Variants of a nanobody designed against an AhpD family protein

The target is an alkylhydroperoxidase AhpD family core domain protein: MAGSFFLDKSDPGSWRALNGLALKVSAAAEAAGLTRAVVELLSVRVSQLNGCAYCLDLHDRLAREAGVSAQQLAVLPAWREAGIFTAVERAALTIGEAATALHDDGNFLSELAAARADLTDAQFSALQWCAITMNAFNRVSVLSGHPVRPRTAASPSSNQRTTASQEAQRVLS

The starting nanobody, numbered sequentially along its chain, is: QLQLVESGGGLVQAGGSMRLSCAASRNLPFGINGWHRQAPGKQRELVAKIAFTSNTAADSVKGRFTISRDNTKNTVYLQMNSLKVEDTAVYYCAALNLFSDEAYWGQGTQVTVSS

Folding the sequences together gives this model.
């Protein structure tokens, strides 16, 4: 797409600050005893709701690396009926949906209260922050029109795409 | 915000060993960490990656290089054994956060393997 305007490039300071928030939220999630798999399930679901193709491409891979099954990912849009998610996973998905929809869909406060029943206070707090943070990254990518790039037939490692093949605009920002 | 500083590079004889360190200025929870290298006239290439319980190494260094991480010291290591002249390169560490594929890079450390 010629003439794309990338928000992560137009204000590198704001982009760095957002990534700084991501580091703190990640630390809180880890300290709360949440697994990377649980957080990635939330991230994929939030990205589905916001329609962020770039984020879906990224987080589907990261979720699989963290041990999320292909079955879980396939049924994720219908997770409430699927019966294959643990109580903590369901709580994370509830929080991801509630924090994304807010007043658009029913009483989000009752959804949050339901999710809280299966979580410690630290987990409840960290998952909400994960949802807020993922929503912010989704919006940067959607507003910027970040492209999904086709992978080669030999399926180069995802690290080549994320570290070596990233254009300079995302490295050492 | 996040700063990565490599150390441990230098001159080493072929067949020798060397350990590179990458100190991060803050904790990298859930992070994916990697070591890359760039030899003269070549493109930067991934050498080794650590994500949770899995480690990946490039075929050219498999069995000789090992990546590890000490979260209490916010440090990632690359242990390089049985070094060859073709391992001569600038070695860079990289880190990704949980929510984006934006990589943080160190400034690099030179490794020179003499015959």
């Amino acid at each position: 797409m010629a003439g794309s305007f990338f928000l992560d490039k137009s204000d590198p300071g704001s982009w760095r600050a957002l990534n700084g928030l991501a580091l703190k939220v990640s630390a809180a999630a880890e300290a709360a005893g949440l697994t990377r798999a649980v957080v990635e399930l939330l991230s994929v679901r939030v990205s589905q709701l916001n329609g962020c193709a770039y984020c879906l491409d990224l987080h589907d891979r990261l979720a699989r690396e963290a041990g999320v099954s292909a079955q879980q990912l396939a049924v994720l849009p219908a997770w409430r009926e699927a019966g294959i998610f643990t109580a903590v996973e369901r709580a994370a998905l509830t929080i991801g949906e509630a924090a994304t929809a807010l007043h658009d869909d029913g009483n989000f406060l009752s959804e949050l209260a339901a999710a809280r029943a299966d979580l410690t206070d630290a987990q409840f707090s960290a998952l909400q922050w994960c949802a807020i943070t993922m929503n912010a990254f989704n919006r940067v990518s959607v507003l910027s029109g970040h492209p999904v790039r086709p992978r080669t037939a030999a399926s180069p490692s995802s690290n080549q795409r994320t570290t070596a093949s990233q254009e300079a605009q995302r490295v050492l920002s | 915000q996040l700063q990565l500083v490599e150390s441990g590079g230098g001159l080493v004889q072929a067949g020798g060993s060397m350990r590179l360190s990458c100190a991060a200025s803050r904790n990298l929870p859930f992070g994916i960490n990697g070591w890359h290298r760039q030899a003269p006239g070549k493109q930067r290439e991934l050498v080794a990656k650590i994500a949770f319980t899995s480690n990946t190494a490039a075929d050219s260094v498999k069995g000789r290089f090992t990546i590890s991480r000490d979260n209490t010291k916010n440090t990632v290591y690359l242990q390089m054994n049985s070094l060859k002249v073709e391992d001569t390169a600038v070695y860079y560490c990289a880190a990704l956060n949980l929510f984006s594929d934006e990589a943080y890079w160190g400034q690099g450390t030179q490794v020179t393997v003499s015959s």

All structures and all effects of sequence changes are inferred from computational predictions, not measured.

In the variant with valine in place of Leu28 and methionine in place of Ser100, the interaction is predicted to be weaker than in the starting nanobody, which remains the working design. Position 28 gives up only a marginal contact with target Leu23. Met100 keeps target Phe137 and reaches Trp15 and Tyr54, but this packing may not repay the loss of serine's hydrogen bond to target Asn19.

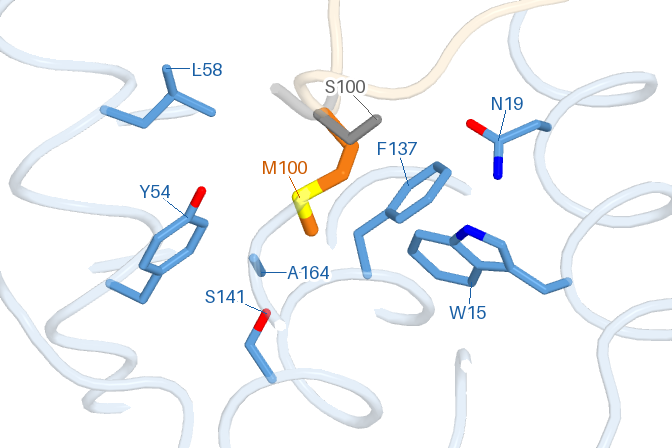
Methionine (orange) in place of Ser100 (gray), with target residues in blue, including Trp15, Asn19, Tyr54 and Phe137. Throughout, dashed lines are the polar contacts of just the one model drawn; the text goes by what most predictions agree on, which may be fewer bonds.

For arginine in place of Ala94 and glutamate in place of Leu98, the predicted verdict is a severely impaired binder. Ala94 has no steady target contact in the working design, while Leu98 packs against target Ser26, Arg36 and Val39. The variant cannot be placed reliably. A charge may be costly where leucine packs, even beside an arginine, but either replacement could be responsible.

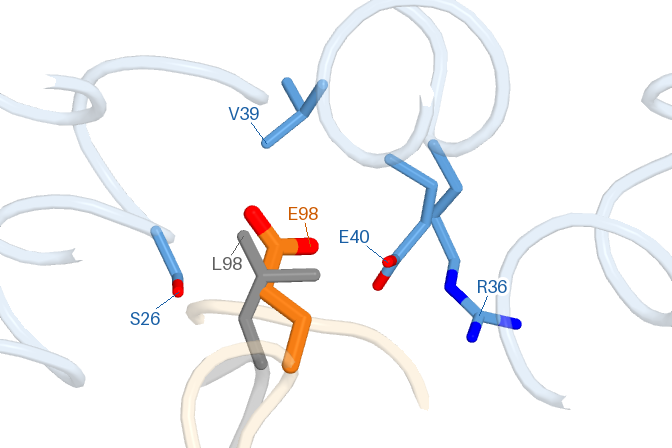
Glutamate in place of Leu98, with target Ser26, Arg36, Val39 and Glu40.

Tyrosine in place of Thr53, compared with the working design, is predicted to reduce affinity greatly. This CDR2 threonine has no consistent partner on the target and the variant has no dependable pose, so contacts do not explain the loss.

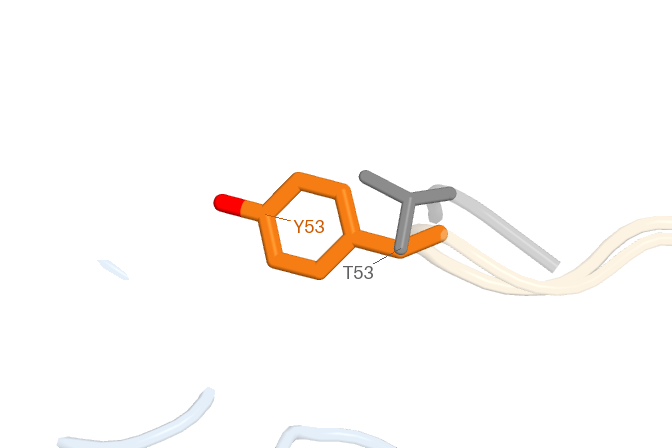
Tyrosine in place of Thr53, overlaid on the earlier pose, with no target residue close enough to draw.

With histidine in place of Arg26 and threonine in place of Phe99, the modelled interaction is much weakened. Arg26 rests on target Leu23, near the like charge of Lys24. Phe99, in CDR3, sits among target Ala22, Val25, Cys130, Thr133, Met134 and Phe137, and makes a backbone hydrogen bond to target His59. The variant's placement is uncertain. A small polar threonine probably fills this largely nonpolar pocket poorly, though its effect is not isolated.

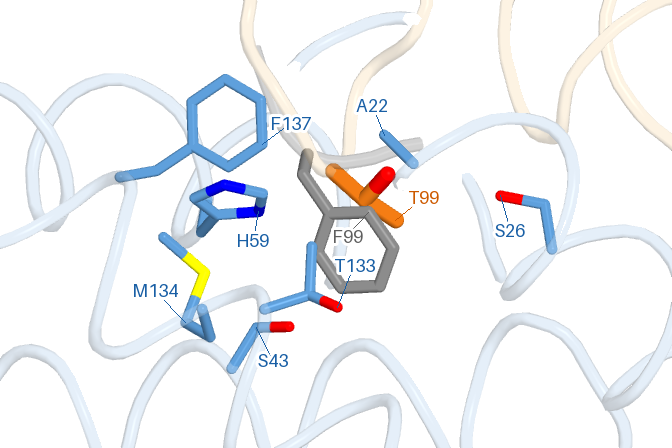
Threonine in place of Phe99, overlaid on the earlier pose, with target Ala22, His59, Met134 and Phe137.

Glutamate in place of Phe30, with serine in place of Ala94, gives a far poorer predicted binder. Phe30 lies against target Ala29, Glu30, Thr35 and Arg36, with a backbone hydrogen bond to the last, while Ala94 lacks a stable contact. No reliable complex emerges. An acid near target Glu30 could be repelled, but the serine may also contribute.

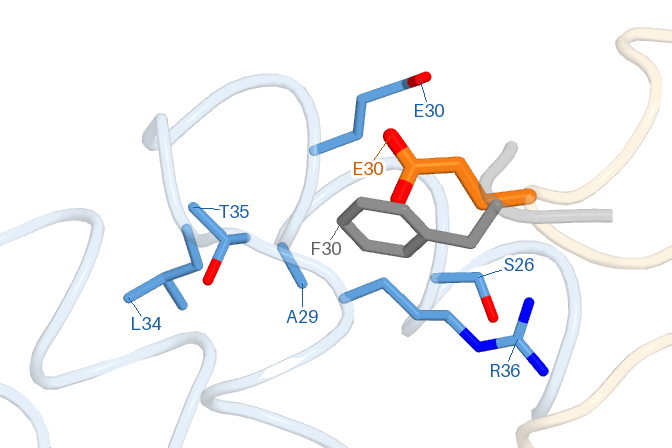
Glutamate in place of Phe30, overlaid on the earlier pose, with target Ala29, Glu30, Thr35 and Arg36.

Glycine in place of Pro29 and arginine in place of Ser100 are together predicted to reduce affinity. Pro29 packs against target Ser26, Ala27 and Glu30, and Ser100 bonds to target Asn19. The new contacts cannot be assigned with confidence. Glycine may loosen CDR1, and arginine, like methionine, may be too long for the serine's site.

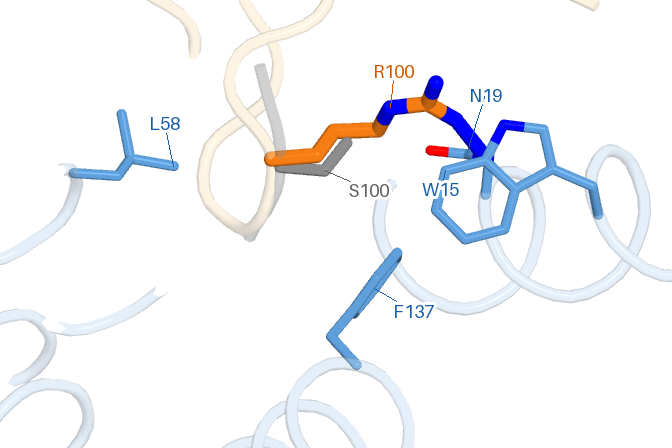
Arginine in place of Ser100, with target Trp15, Asn19, Leu58 and Phe137.

In the variant with asparagine in place of Pro29 and isoleucine in place of Phe99, the computed interaction is greatly weakened. Both original residues pack against target helices, and the variant finds no convincing pose. Isoleucine is nonpolar but may lack the reach of the ring, although the two effects cannot be separated.

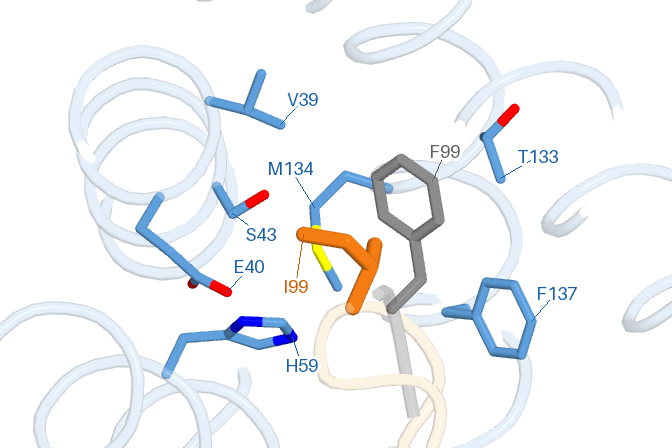
Isoleucine in place of Phe99, overlaid on the earlier pose, with target Val39, His59, Met134 and Phe137.

For lysine in place of Arg26 and proline in place of Glu102, the prediction is a roughly equivalent binder. Lys26 only grazes target Leu23, and Pro102 keeps the packing on target Trp15 without glutamate's hydrogen bond. As the pose shifts, binder Phe30 gains target Ser26 and binder Asp101 loses its hydrogen bond to target Tyr54. Neither bond appears essential, and the working design is unchanged.

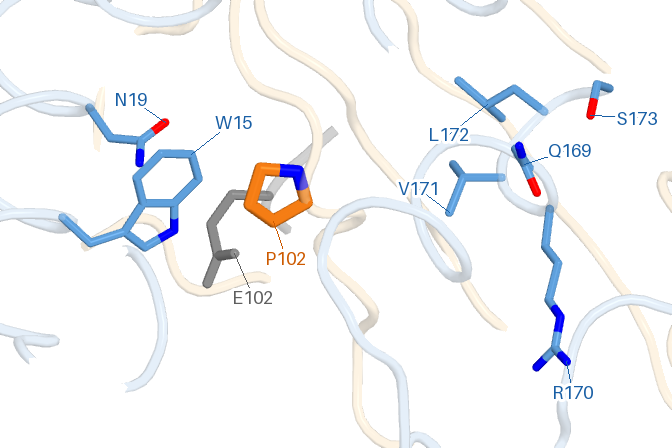
Proline in place of Glu102, with target Trp15, Asn19 and Gln169 to Ser173.

Valine in place of Pro29 and tyrosine in place of Phe30 are predicted to leave affinity about the same. Their predecessors' packing dwindles to light contact with target Leu23 and, for the tyrosine, Glu30. A shifted pose may compensate, since binder His36 bonds to the backbone of target Val171 and binder Phe52 gains target Ala29 and Leu34. The pair is not carried forward.

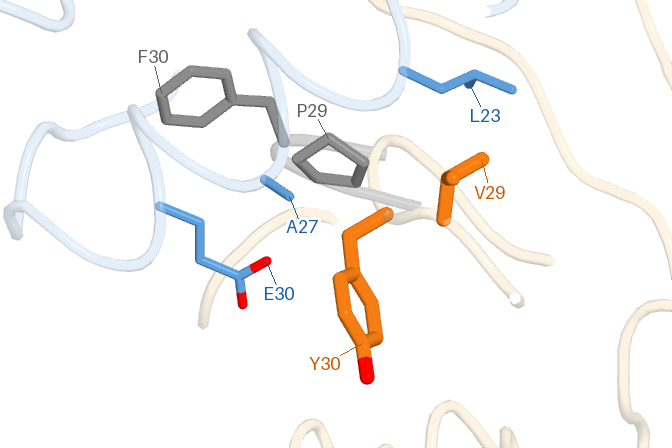
Valine in place of Pro29 and tyrosine in place of Phe30, with the old binder overlaid on the new pose beside target Leu23, Ala27 and Glu30.

With aspartate in place of Asn97, the predicted interaction is sharply weakened. Asn97 hydrogen-bonds to target Asn19, whereas the variant has no trustworthy placement. Aspartate is similar in size but charged and lacks the amide donor, which suggests that this site needs a neutral side chain able to donate a hydrogen bond.

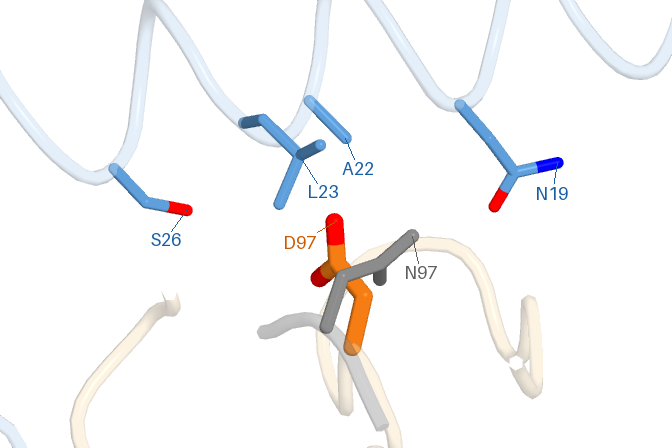
Aspartate in place of Asn97, overlaid on the earlier pose, with target Asn19, Ala22, Leu23 and Ser26.

Valine in place of Phe99 yields a binder predicted to be severely impaired. Its pose is unresolved, and here the loss belongs to position 99 alone. As with threonine and isoleucine, a short branched side chain probably cannot span the pocket between target Ala22 and Phe137.

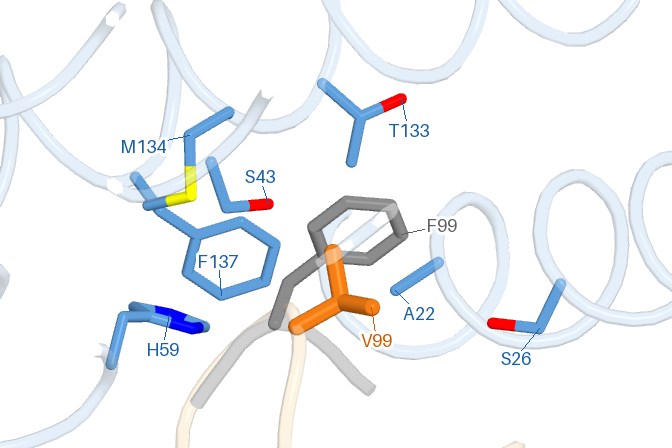
Valine in place of Phe99, overlaid on the earlier pose, with target Ala22, Thr133, Met134 and Phe137.

Asparagine in place of Leu28, compared with the working design, is predicted to enhance affinity. Leucine only brushes target Leu23, and asparagine makes no steady contact. The pose moves, parting binder Phe30 from target Glu30 and breaking the salt bridge from binder Lys49 to target Glu65. These losses do not explain the gain, which may reflect altered CDR1 shape. This variant becomes the working design.

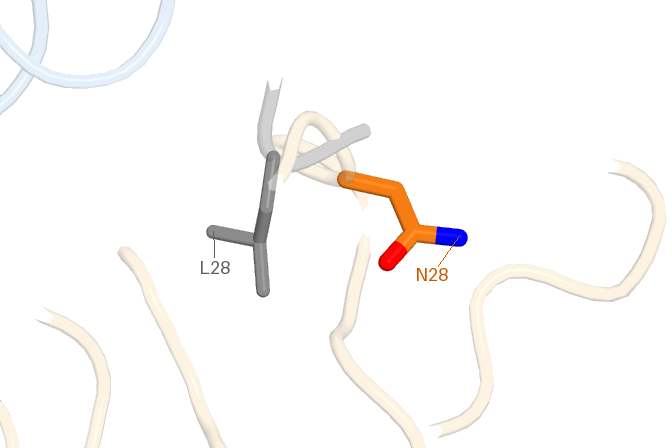
Asparagine in place of Leu28, with the old binder overlaid on the new pose and no target residue close enough to draw.

In the variant with valine in place of Pro29 and histidine in place of Phe52, the modelled interaction is weakened. In the working design, Pro29 now meets target Lys24 and Ala27, and Phe52 covers target Glu30, Leu34 and Thr35. Val29 merely skims target Glu30, while His52 moves to target Ala66 and forms a backbone-to-backbone hydrogen bond with Glu65. The shift returns binder Phe30 to target Glu30 but costs binder Arg69 its salt bridge there, and binder Tyr104 loses its bond to the backbone of target Arg16. The losses seem to outweigh the gains.

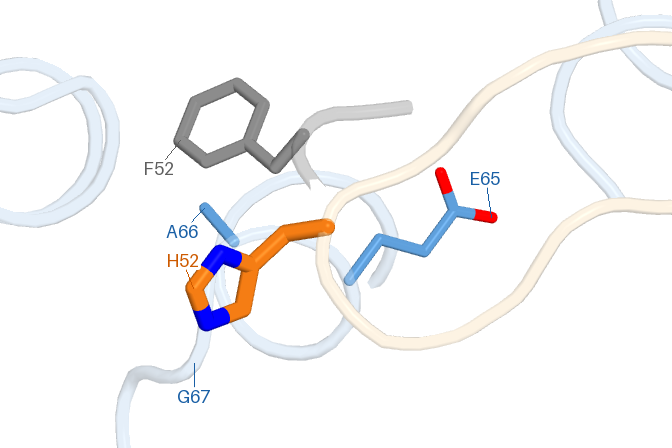
Histidine in place of Phe52, with the old binder overlaid on the new pose beside target Glu65, Ala66 and Gly67.

For tyrosine in place of Thr56 and glycine in place of Asp101, the predicted verdict is an improved binder. Position 56 has no steady contact before or after. Asp101 bonds to target Tyr54 and packs against Leu58, whereas glycine lightly touches target Leu58, Ala164 and Glu167. In the shifted pose, binder Gln1 gains target Arg16 and binder Ile32 gains target Arg36 and Leu172, while binder Asn97 and Leu98 give up some contacts along target Ala22 to Ser26. Glycine may let CDR3 settle differently, but neither replacement is tested alone. Both join the working design.

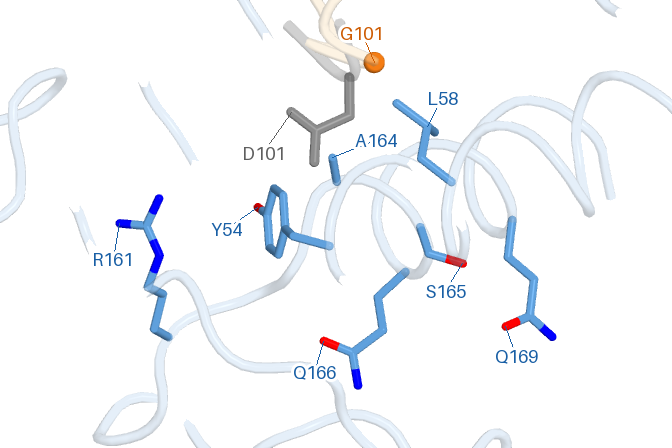
Glycine in place of Asp101, with target Tyr54, Leu58, Arg161 and Ala164.

Tyrosine in place of Leu96 and isoleucine in place of Leu98 are predicted to reduce affinity greatly. Tyr96 retains target Ala168 and Val171 and adds Leu172, while Ile98 keeps target Ser26 but loses Arg36. Binder Tyr104 gains target Asn19, yet binder His36 loses its bond to target Val171, and binder Leu46 and Ala51 lose target Ser173 and Arg36, respectively. Binder Lys49 also approaches the like charge of target Arg36. The altered side-chain shapes may disturb the surrounding fit.

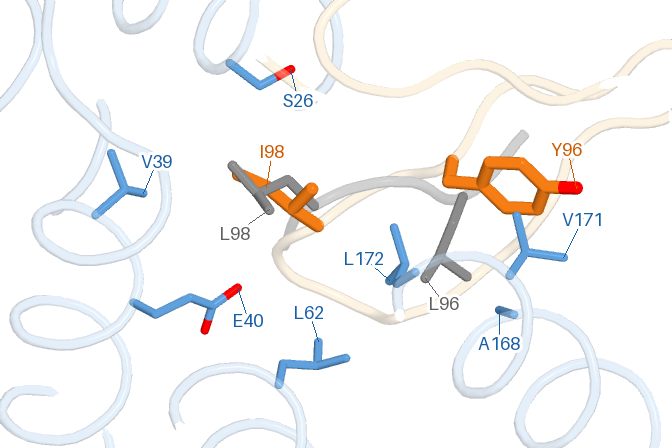
Tyrosine in place of Leu96 and isoleucine in place of Leu98, with target Ser26, Val39, Ala168, Val171 and Leu172.

With tyrosine in place of Ile32 and phenylalanine in place of Gly101, the computed interaction is much weakened. Tyr32 keeps target Leu172 but exchanges Arg36 for Val171. Unlike glycine, Phe101 packs broadly, against target Asp8, Trp15, Tyr54, Ser141, His146 and Ala164. CDR1 gains contacts with target Leu23 and Ala27, but binder Ala51 loses target Arg36 and binder Phe52 loses target Ala29 and Glu30. The added bulk may displace CDR2.

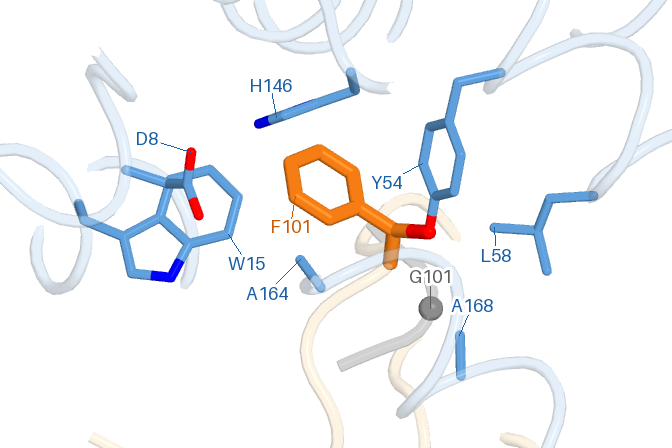
Phenylalanine in place of Gly101, with target Asp8, Trp15, Tyr54, His146 and Ala164.

The best design overall carries Asn28, Tyr56 and Gly101, has a confidently modelled interface, and is predicted to bind far better than the start: QLQLVESGGGLVQAGGSMRLSCAASRNNPFGINGWHRQAPGKQRELVAKIAFTSNYAADSVKGRFTISRDNTKNTVYLQMNSLKVEDTAVYYCAALNLFSGEAYWGQGTQVTVSS

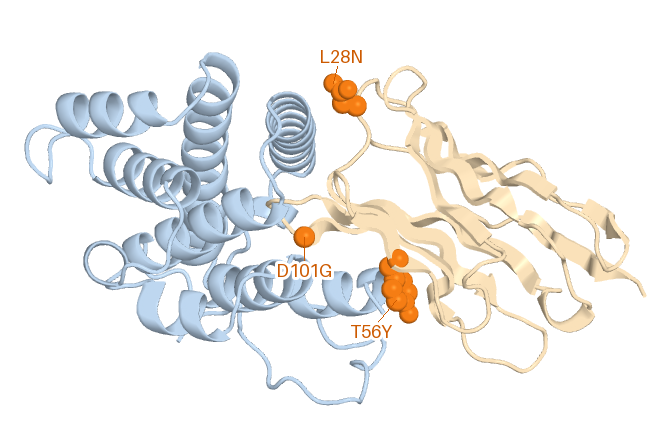
The final complex, with the target pale blue, the binder pale orange and side chains that differ from the start as orange spheres.

The predictions favor an interface built around CDR3. Binder Phe99 supplies an aromatic ring for the nonpolar pocket between target helices, and the small, neutral, polar Asn97 and Ser100 bond to target Asn19. Leucines suit binder position 98, against target Ser26 and Arg36, and position 96, against target Ala168 and Val171. Around this core, binder Phe52 covers target Ala29, Glu30 and Leu34 to Arg36, while binder Ile32, His36, Ala94 and Trp105 hold the target's C-terminal end. Binder Lys49 and Arg69 supply positive charges for target Glu65 and Glu30, respectively.

The predictions also favor asparagine at binder position 28 and the pairing of Tyr56 with Gly101, although these residues make little or no contact. They disfavor short branched residues at 99, aspartate at 97 and tyrosine at 53. On the less direct evidence of paired replacements, they also disfavor long side chains at 100, glutamate at 30 or 98, and aromatic bulk at 32, 96 or 101, even where it adds contacts.